# Reshaping a nanobody against a CIA30 family protein

Our target is a CIA30 family protein from Flavobacteriales.

Target sequence: MIFSANAEENKNWSIVNDGVMGGLSKGYLESTANYMLFKGSVSTANYGGFTSAVLRFNPISVEPKQKVQLKLKGDGRSFQFRVKADSRESYSYITSFETNGDWQTITLPLSSFYPSFRGRTLQRPNFNHDILSEVTILIANKKNEDFELLISEISTVD

Starting nanobody, numbered sequentially along the chain: QVQLQESGGGLVQAGESLRLSCAASGGISSIDNMGWFRQAPGKEREFVASINLPFDIVYAMDFVKGRFTISRDNSKNTLYLQMNSLKPEDTAVYYCAAGFSSRGPFREESYDYWGQGTQVTVSS

Structure prediction before any mutation:
């Protein structure tokens, strides 16, 4: 189990906005007993265009054949899920997923996560590490939009 | 032209399992999504689960409570729906669908090809 929503675990998420690059996007986190709410606005102004929620944790063991399972309710928008084996690496392993306005279980094979740095896909293998220490949910659809995503659970499954 | 043929439906008692199959043929190499929809008597057809073929991302509606597992064979020609712990409310015609659309994996409009459906009836 990477994340199961409750008052204590919800506090472990942090927001990273494109303001670190001069952008104007703003994300927010609201805690409930049953889910963590990630919401806000994305602006493409000032070379921006993203906001994200980041969760760091003590390293967990994984196998590349395993999958990440998300229990969430989106608003019909696309989001990225990102993982890191080692927080010291400059690049992330990413995949995108769709939402439909209702509660869904989404299963993302770890082996399908491709390496990316600053929006550029790297010429390196997809995820093949044996640990995870960080996950990120990010919205960056190259347009101005308001968004809402409810997250109840993130886990690894076989 | 893609053709889809469902099989594996039937009459079962509550708590039993069924495995639906969908055999795909024709020009399937560029399909983005394959999925299952169902239509209960008197209701609109609803999305159940899908696979995004390039990335093997699985989407499943929460209302099945993890009882259904979508998968495909290694040739990518056959889509499966493993249906466990069946309930009377799962009674419906189940449809296999395949699509090239970039509109995502959930809407009927995203799917260009449809099977004729297979009946699943769950008795109490």

All structures and binding effects here are computed rather than measured, so they may be mistaken.

## 1. F55T

We begin in the nanobody's CDR2 with F55T, and predicted affinity rises. Phe55 rests against the target's Ser112, whereas Thr55 only grazes that serine and nearby Pro109. The lighter contact doesn't explain the gain, though perhaps the rigid ring fits this spot awkwardly. We carry Thr55 forward.

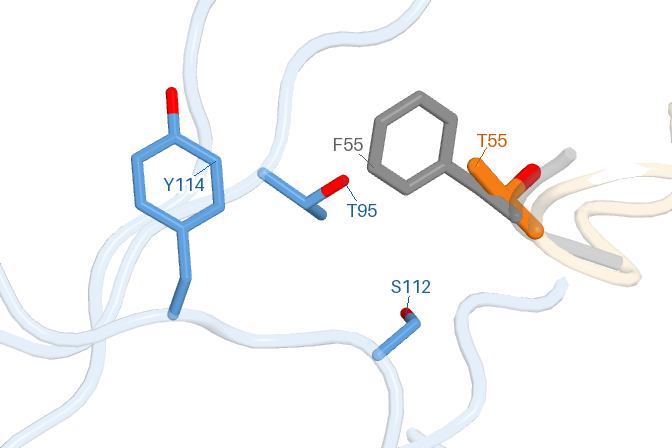
F55T near the target's Thr95, Ser112 and Tyr114, with the old side chain gray, the new one orange and target residues blue. Dashes in these pictures mark polar contacts in a single prediction; only those that persist from model to model count as bonds in the text.

## 2. F106N

Next comes F106N in CDR3, which is computed to be strongly unfavorable. Phe106 lies across the target's Glu98, Thr99, Asn100 and Gln104, and with asparagine the nanobody has no reliable placement. In this design, the ring's broad surface may help seat the loop. We keep Phe106.

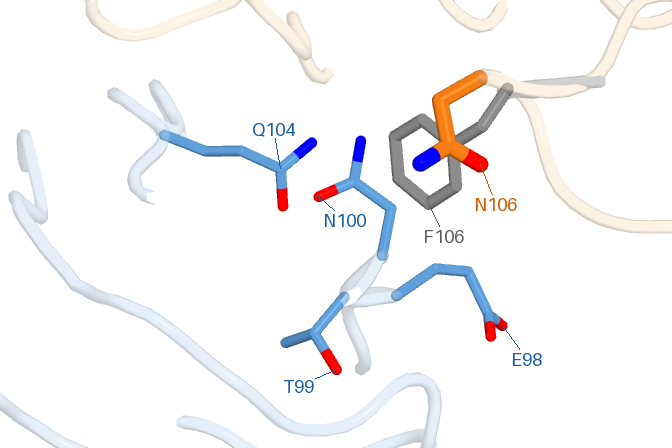
F106N laid onto the earlier pose, beside the target's Glu98, Thr99, Asn100 and Gln104.

## 3. I57F

Back in CDR2, I57F makes predicted binding much weaker. Ile57 makes a hydrophobic contact with the target's Leu108, while the variant's position is uncertain. Phenylalanine is hydrophobic too, so we might infer that size or shape matters here. Ile57 stays.

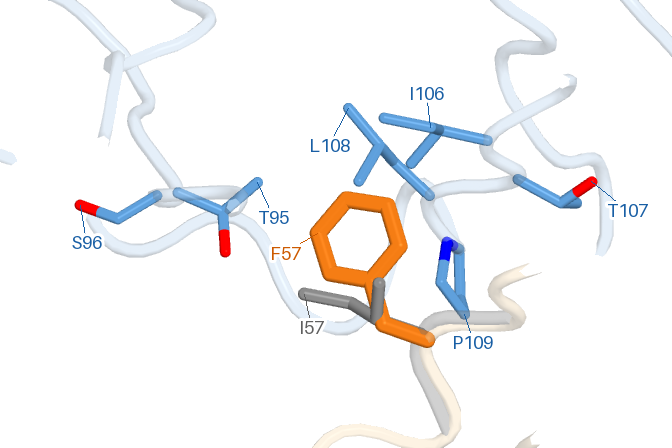
I57F superimposed on the earlier pose, near the target's Ile106, Thr107, Leu108 and Pro109.

## 4. F106S

With F106S, predicted affinity falls steeply. We give up the ring that covers the target's Glu98 to Asn100 and Gln104, and no dependable complex emerges. Serine can form hydrogen bonds, but it may be too short to span this patch. The best design so far still carries only F55T.

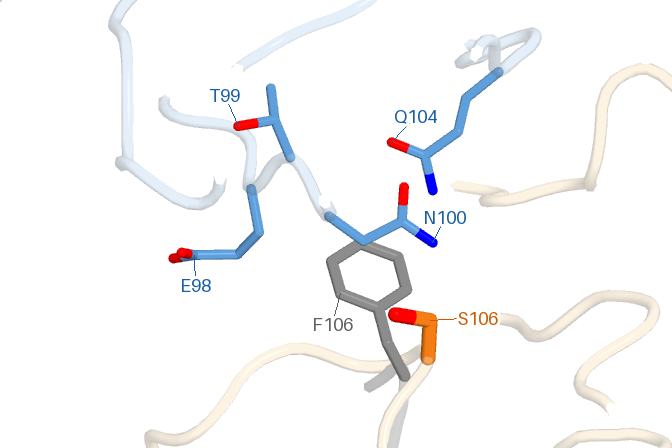
F106S placed on the earlier pose, with the target's Glu98, Thr99, Asn100 and Gln104.

## 5. V58E

Now take V58E in CDR2, a replacement predicted to be advantageous. Val58 hydrogen-bonds to the target's Thr107, backbone to backbone. Glu58 preserves that bond, adds packing against Thr107 and forms a salt bridge with the target's Lys67. Pairing opposite charges while leaving the backbone bond intact plausibly explains the gain, and we adopt Glu58.

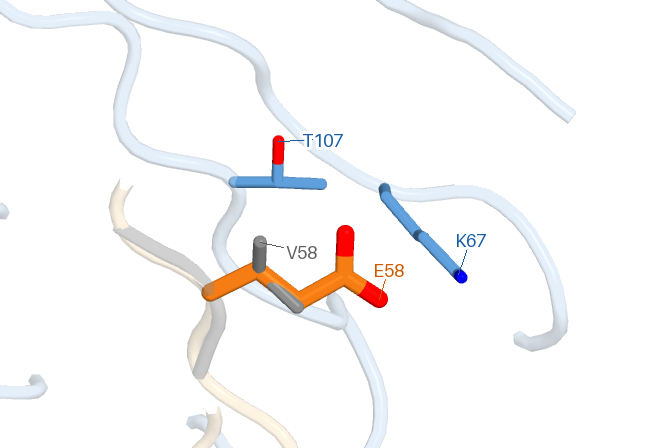
V58E with the target's Lys67 and Thr107.

## 6. E58F/Y59N/F106V

The combination E58F/Y59N/F106V is predicted to be severely damaging. It removes the charge facing the target's Lys67 and the CDR3 ring. It also removes the nanobody's Tyr59, which hydrogen-bonds to the backbone of the target's Glu98 and leans against Glu98 and Ile106. With no trustworthy structure, we can't divide the blame, and we keep none of these replacements.

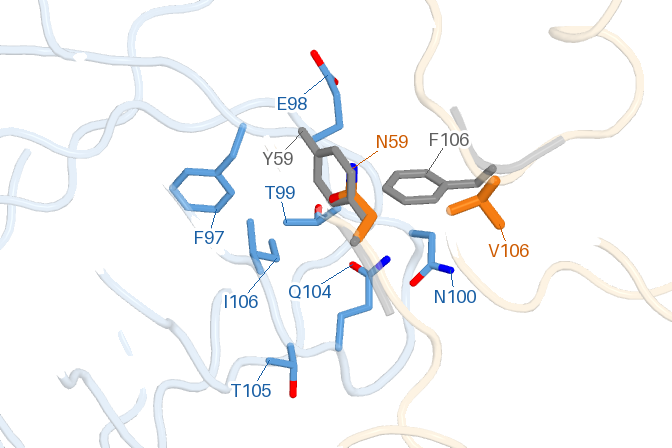
Y59N and F106V laid onto the earlier pose, near the target's Glu98, Asn100, Gln104 and Ile106.

## 7. I57V/Y59N/G104A

For I57V/Y59N/G104A, predicted binding is far weaker. The side chain against the target's Leu108 shrinks, the nanobody loses its Tyr59 ring, and its Gly104, which just brushes the target's Glu98, gains a methyl group. The new contacts are uncertain. Y59N is a suspect because the previous variant shares it, but neither isolates it. We set this variant aside.

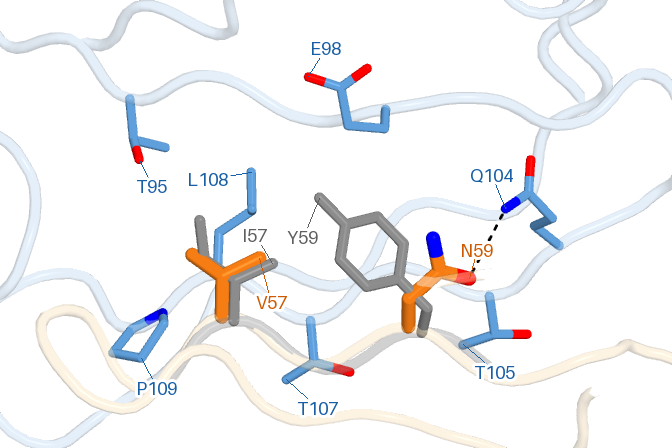
I57V and Y59N among the target's Glu98, Thr105, Thr107 and Leu108.

## 8. F106H

What about F106H? Predicted affinity falls. Like phenylalanine, His106 lies against the target's Glu98, Thr99 and Asn100, but at Gln104 it trades packing for a hydrogen bond. That bond may not repay the cost of taking a polar ring out of water. Phe106 remains in the best design so far.

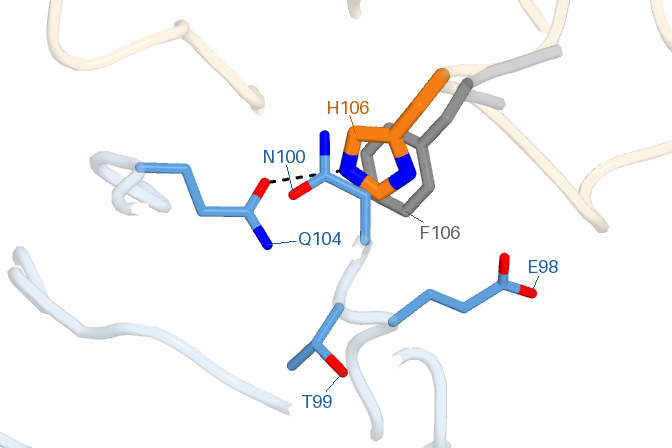
F106H beside the target's Glu98, Thr99, Asn100 and Gln104.

## 9. T55R/F100R/F106N

The variant T55R/F100R/F106N is computed to be favorable. Where Thr55 only skims the surface, the longer Arg55 hydrogen-bonds to the backbone of the target's Ser112 and rests against Tyr114. The nanobody's residue 100, in CDR3, makes no lasting target contact before or after.

Asn106 exchanges some of the ring's packing for hydrogen bonds. It bonds to the target's Glu98 backbone and to Gln104, uses its own backbone to bond to the target's Asn100, and stays snug against Asn100 and Gln104. An amide, both donor and acceptor, is a reasonable match for this polar patch.

Remember that F106N alone is strongly unfavorable in variant 2. Its effect appears to depend on the rest of the nanobody, which now includes Glu58 and both new arginines. We carry all three replacements forward without crediting any one.

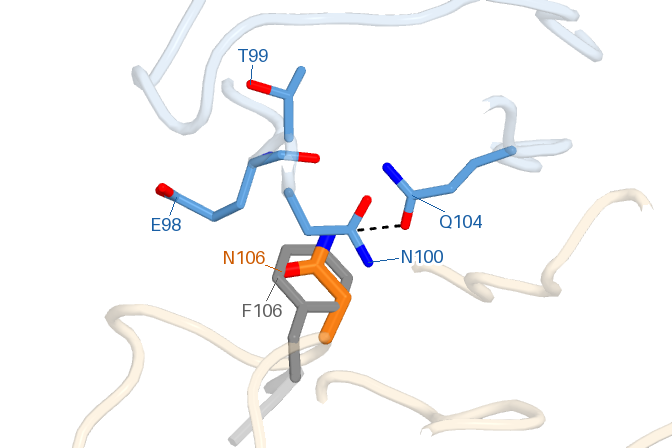
F106N with the target's Glu98, Thr99, Asn100 and Gln104.

## 10. Y59D

From this new design, Y59D sends predicted affinity sharply down. Tyr59 still bonds to the target's Glu98 backbone and touches Glu98 and Ile106, whereas the variant cannot be placed with confidence. Aspartate lacks the ring's reach and surface, and that glutamate may also repel it. We retain Tyr59.

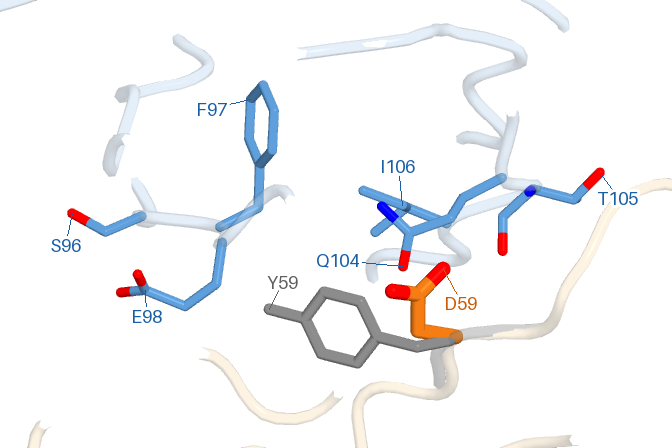
Y59D superimposed on the earlier pose, near the target's Phe97, Glu98 and Ile106.

## 11. Y59L

Y59L is predicted to be highly damaging, and gives no convincing complex. Leucine could in principle meet the target's Ile106, but its side chain cannot reproduce tyrosine's hydrogen bond to the target's Glu98. Hydrophobic character alone seems insufficient, so the tyrosine stays.

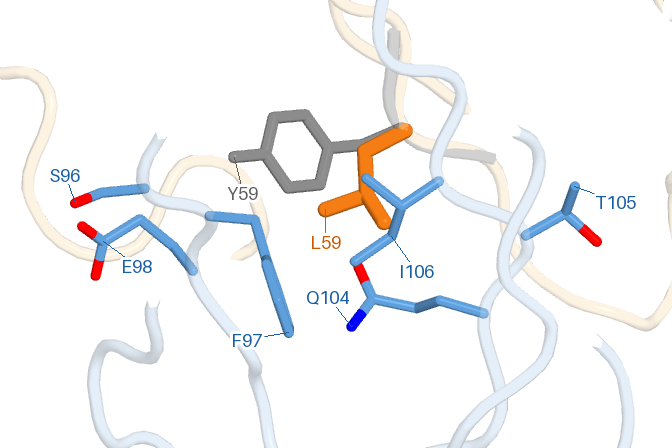
Y59L laid onto the earlier pose, beside the target's Phe97, Glu98 and Ile106.

## 12. G104V

In CDR3, G104V is predicted to be tolerated, with binding about unchanged. Gly104 has no persistent target contact in the best design so far, while Val104 reaches the target's Glu98. Notice that an added contact need not bring a gain. We stay with glycine.

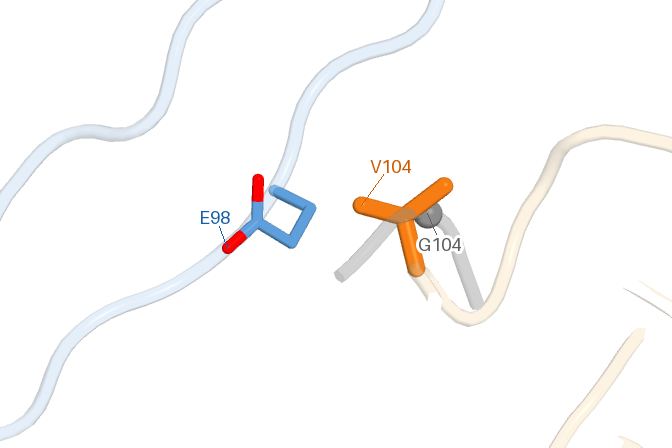
G104V next to the target's Glu98.

## 13. I57L

With I57L, predicted binding is much weaker. The contact between Ile57 and the target's Leu108 gives way to an uncertain arrangement. Leucine matches isoleucine in size but branches farther from the backbone. Together with I57F, this suggests a need for isoleucine's particular shape, or its preference for an extended backbone. We keep Ile57.

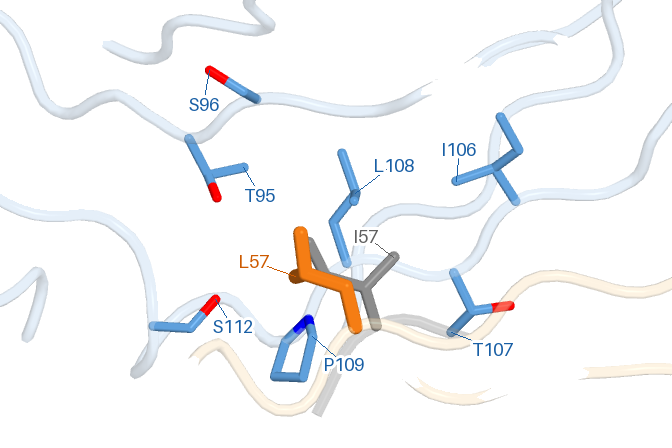
I57L among the target's Ile106, Thr107, Leu108 and Pro109.

## 14. E58Q/Y59R/S102N

E58Q/Y59R/S102N is computed to be very unfavorable. In the best design so far, Glu58 retains its backbone bond to the target's Thr107 but no longer shows the salt bridge, and Ser102 in CDR3 only grazes the target's Glu98. Losing the more involved Tyr59 is therefore a likely cause, though the variant offers no reliable structure to check. Nothing is carried forward.

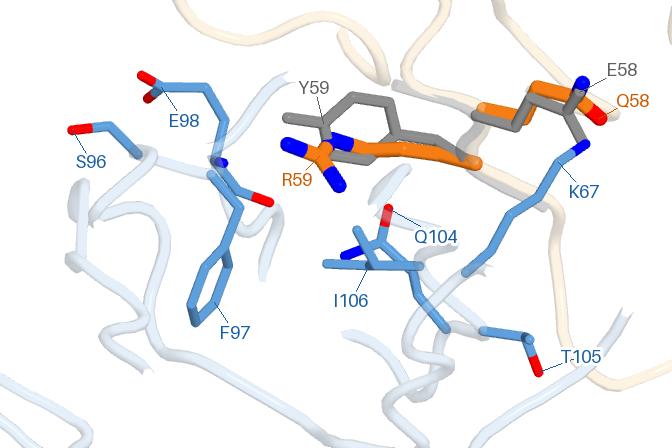
Y59R and E58Q placed on the earlier pose, near the target's Lys67, Glu98 and Ile106.

## 15. D56L/Y59K/S102A

Predicted affinity falls a long way with D56L/Y59K/S102A. Beforehand, Asp56 in CDR2 lightly touches the target's Thr107 and Pro109, and the nanobody's Ser102 is similarly peripheral. Afterward, the placement is unresolved. A flexible lysine probably substitutes poorly for the Tyr59 ring, although the other replacements may contribute. We drop all three.

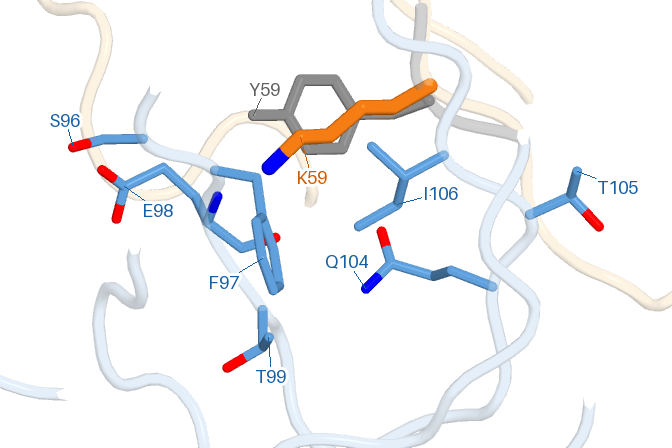
Y59K superimposed on the earlier pose, with the target's Phe97, Glu98, Thr99 and Ile106.

## 16. E58I/P105F/N106H

For E58I/P105F/N106H, predicted binding is weaker. Ile58 preserves the backbone bond to the target's Thr107. In CDR3, Phe105 extends proline's contact with the target's Glu98 to Thr99 and Asn100, and the nanobody's Gly104 gains a backbone hydrogen bond to Glu98. His106, however, only rests against the target's Asn100. Losing asparagine's hydrogen bonds may outweigh the additions, but we can't separate the effects. The best design so far stands.

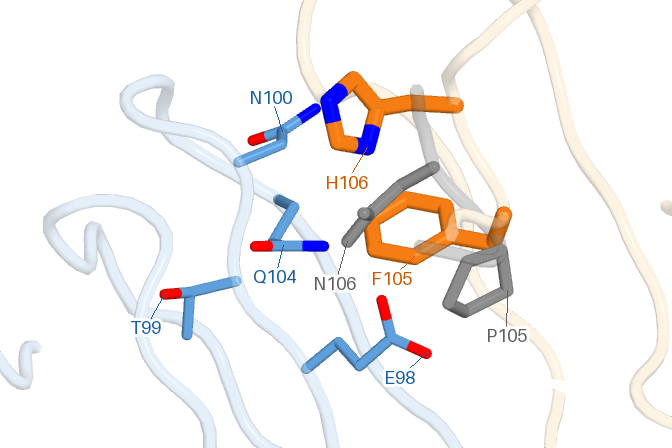
N106H and P105F beside the target's Glu98, Thr99, Asn100 and Gln104.

## 17. Y59H

Y59H is predicted to be severely damaging, leaving the nanobody's position in doubt. Histidine is aromatic and can hydrogen-bond, but it may be too short to reach the target's Glu98 backbone while touching Ile106 as tyrosine does. We keep Tyr59.

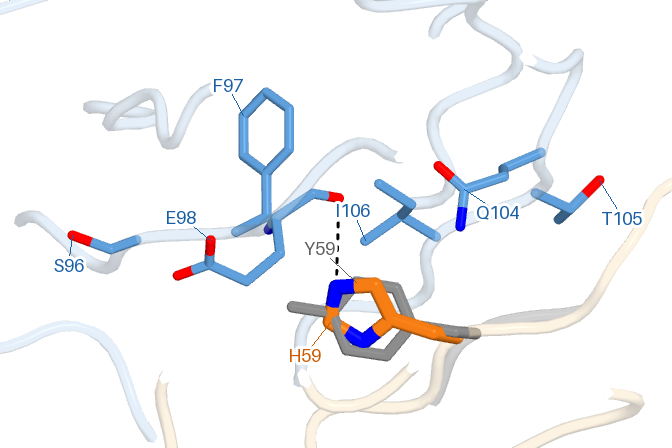
Y59H laid onto the earlier pose, near the target's Phe97, Glu98 and Ile106.

## What this target wants from a binder

Our best design overall is variant 9. It differs from the start by F55R/V58E/F100R/F106N, its predicted binding is far stronger, and its interface is modelled with confidence.

Final sequence: QVQLQESGGGLVQAGESLRLSCAASGGISSIDNMGWFRQAPGKEREFVASINLPRDIEYAMDFVKGRFTISRDNSKNTLYLQMNSLKPEDTAVYYCAAGRSSRGPNREESYDYWGQGTQVTVSS

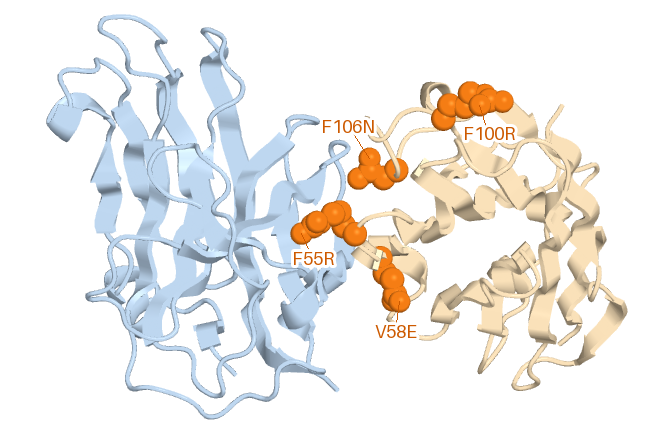
The whole final complex, with the target pale blue, the nanobody pale orange and side chains that differ from the start as orange spheres.

The predictions favor a binder that pairs its backbone with a target strand. The nanobody's Glu58 and framework residues Ala60 and Asp62 bond this way to the target's Thr107, Thr105 and Trp103, respectively. Alongside them, the preferred side chains are isoleucine at 57, against the target's Leu108, and tyrosine at 59, offering a ring and a hydrogen bond at the target's Glu98.

On the flanks, the predictions favor a combination that includes a long Arg55, reaching the target's Ser112 and Tyr114, and Asn106, hydrogen-bonding to its Glu98, Asn100 and Gln104. Arg100 comes with that nanobody combination but has no steady contact. Glutamate is favored over valine at 58, though its salt bridge does not persist.

They argue against replacing the nanobody's Ile57 or Tyr59, even with similar residues, and show no advantage in the variants with extra bulk at 104 or 105. At its position 106, they favor judging a side chain in context: phenylalanine beats every single replacement tried, yet asparagine belongs to the best combination.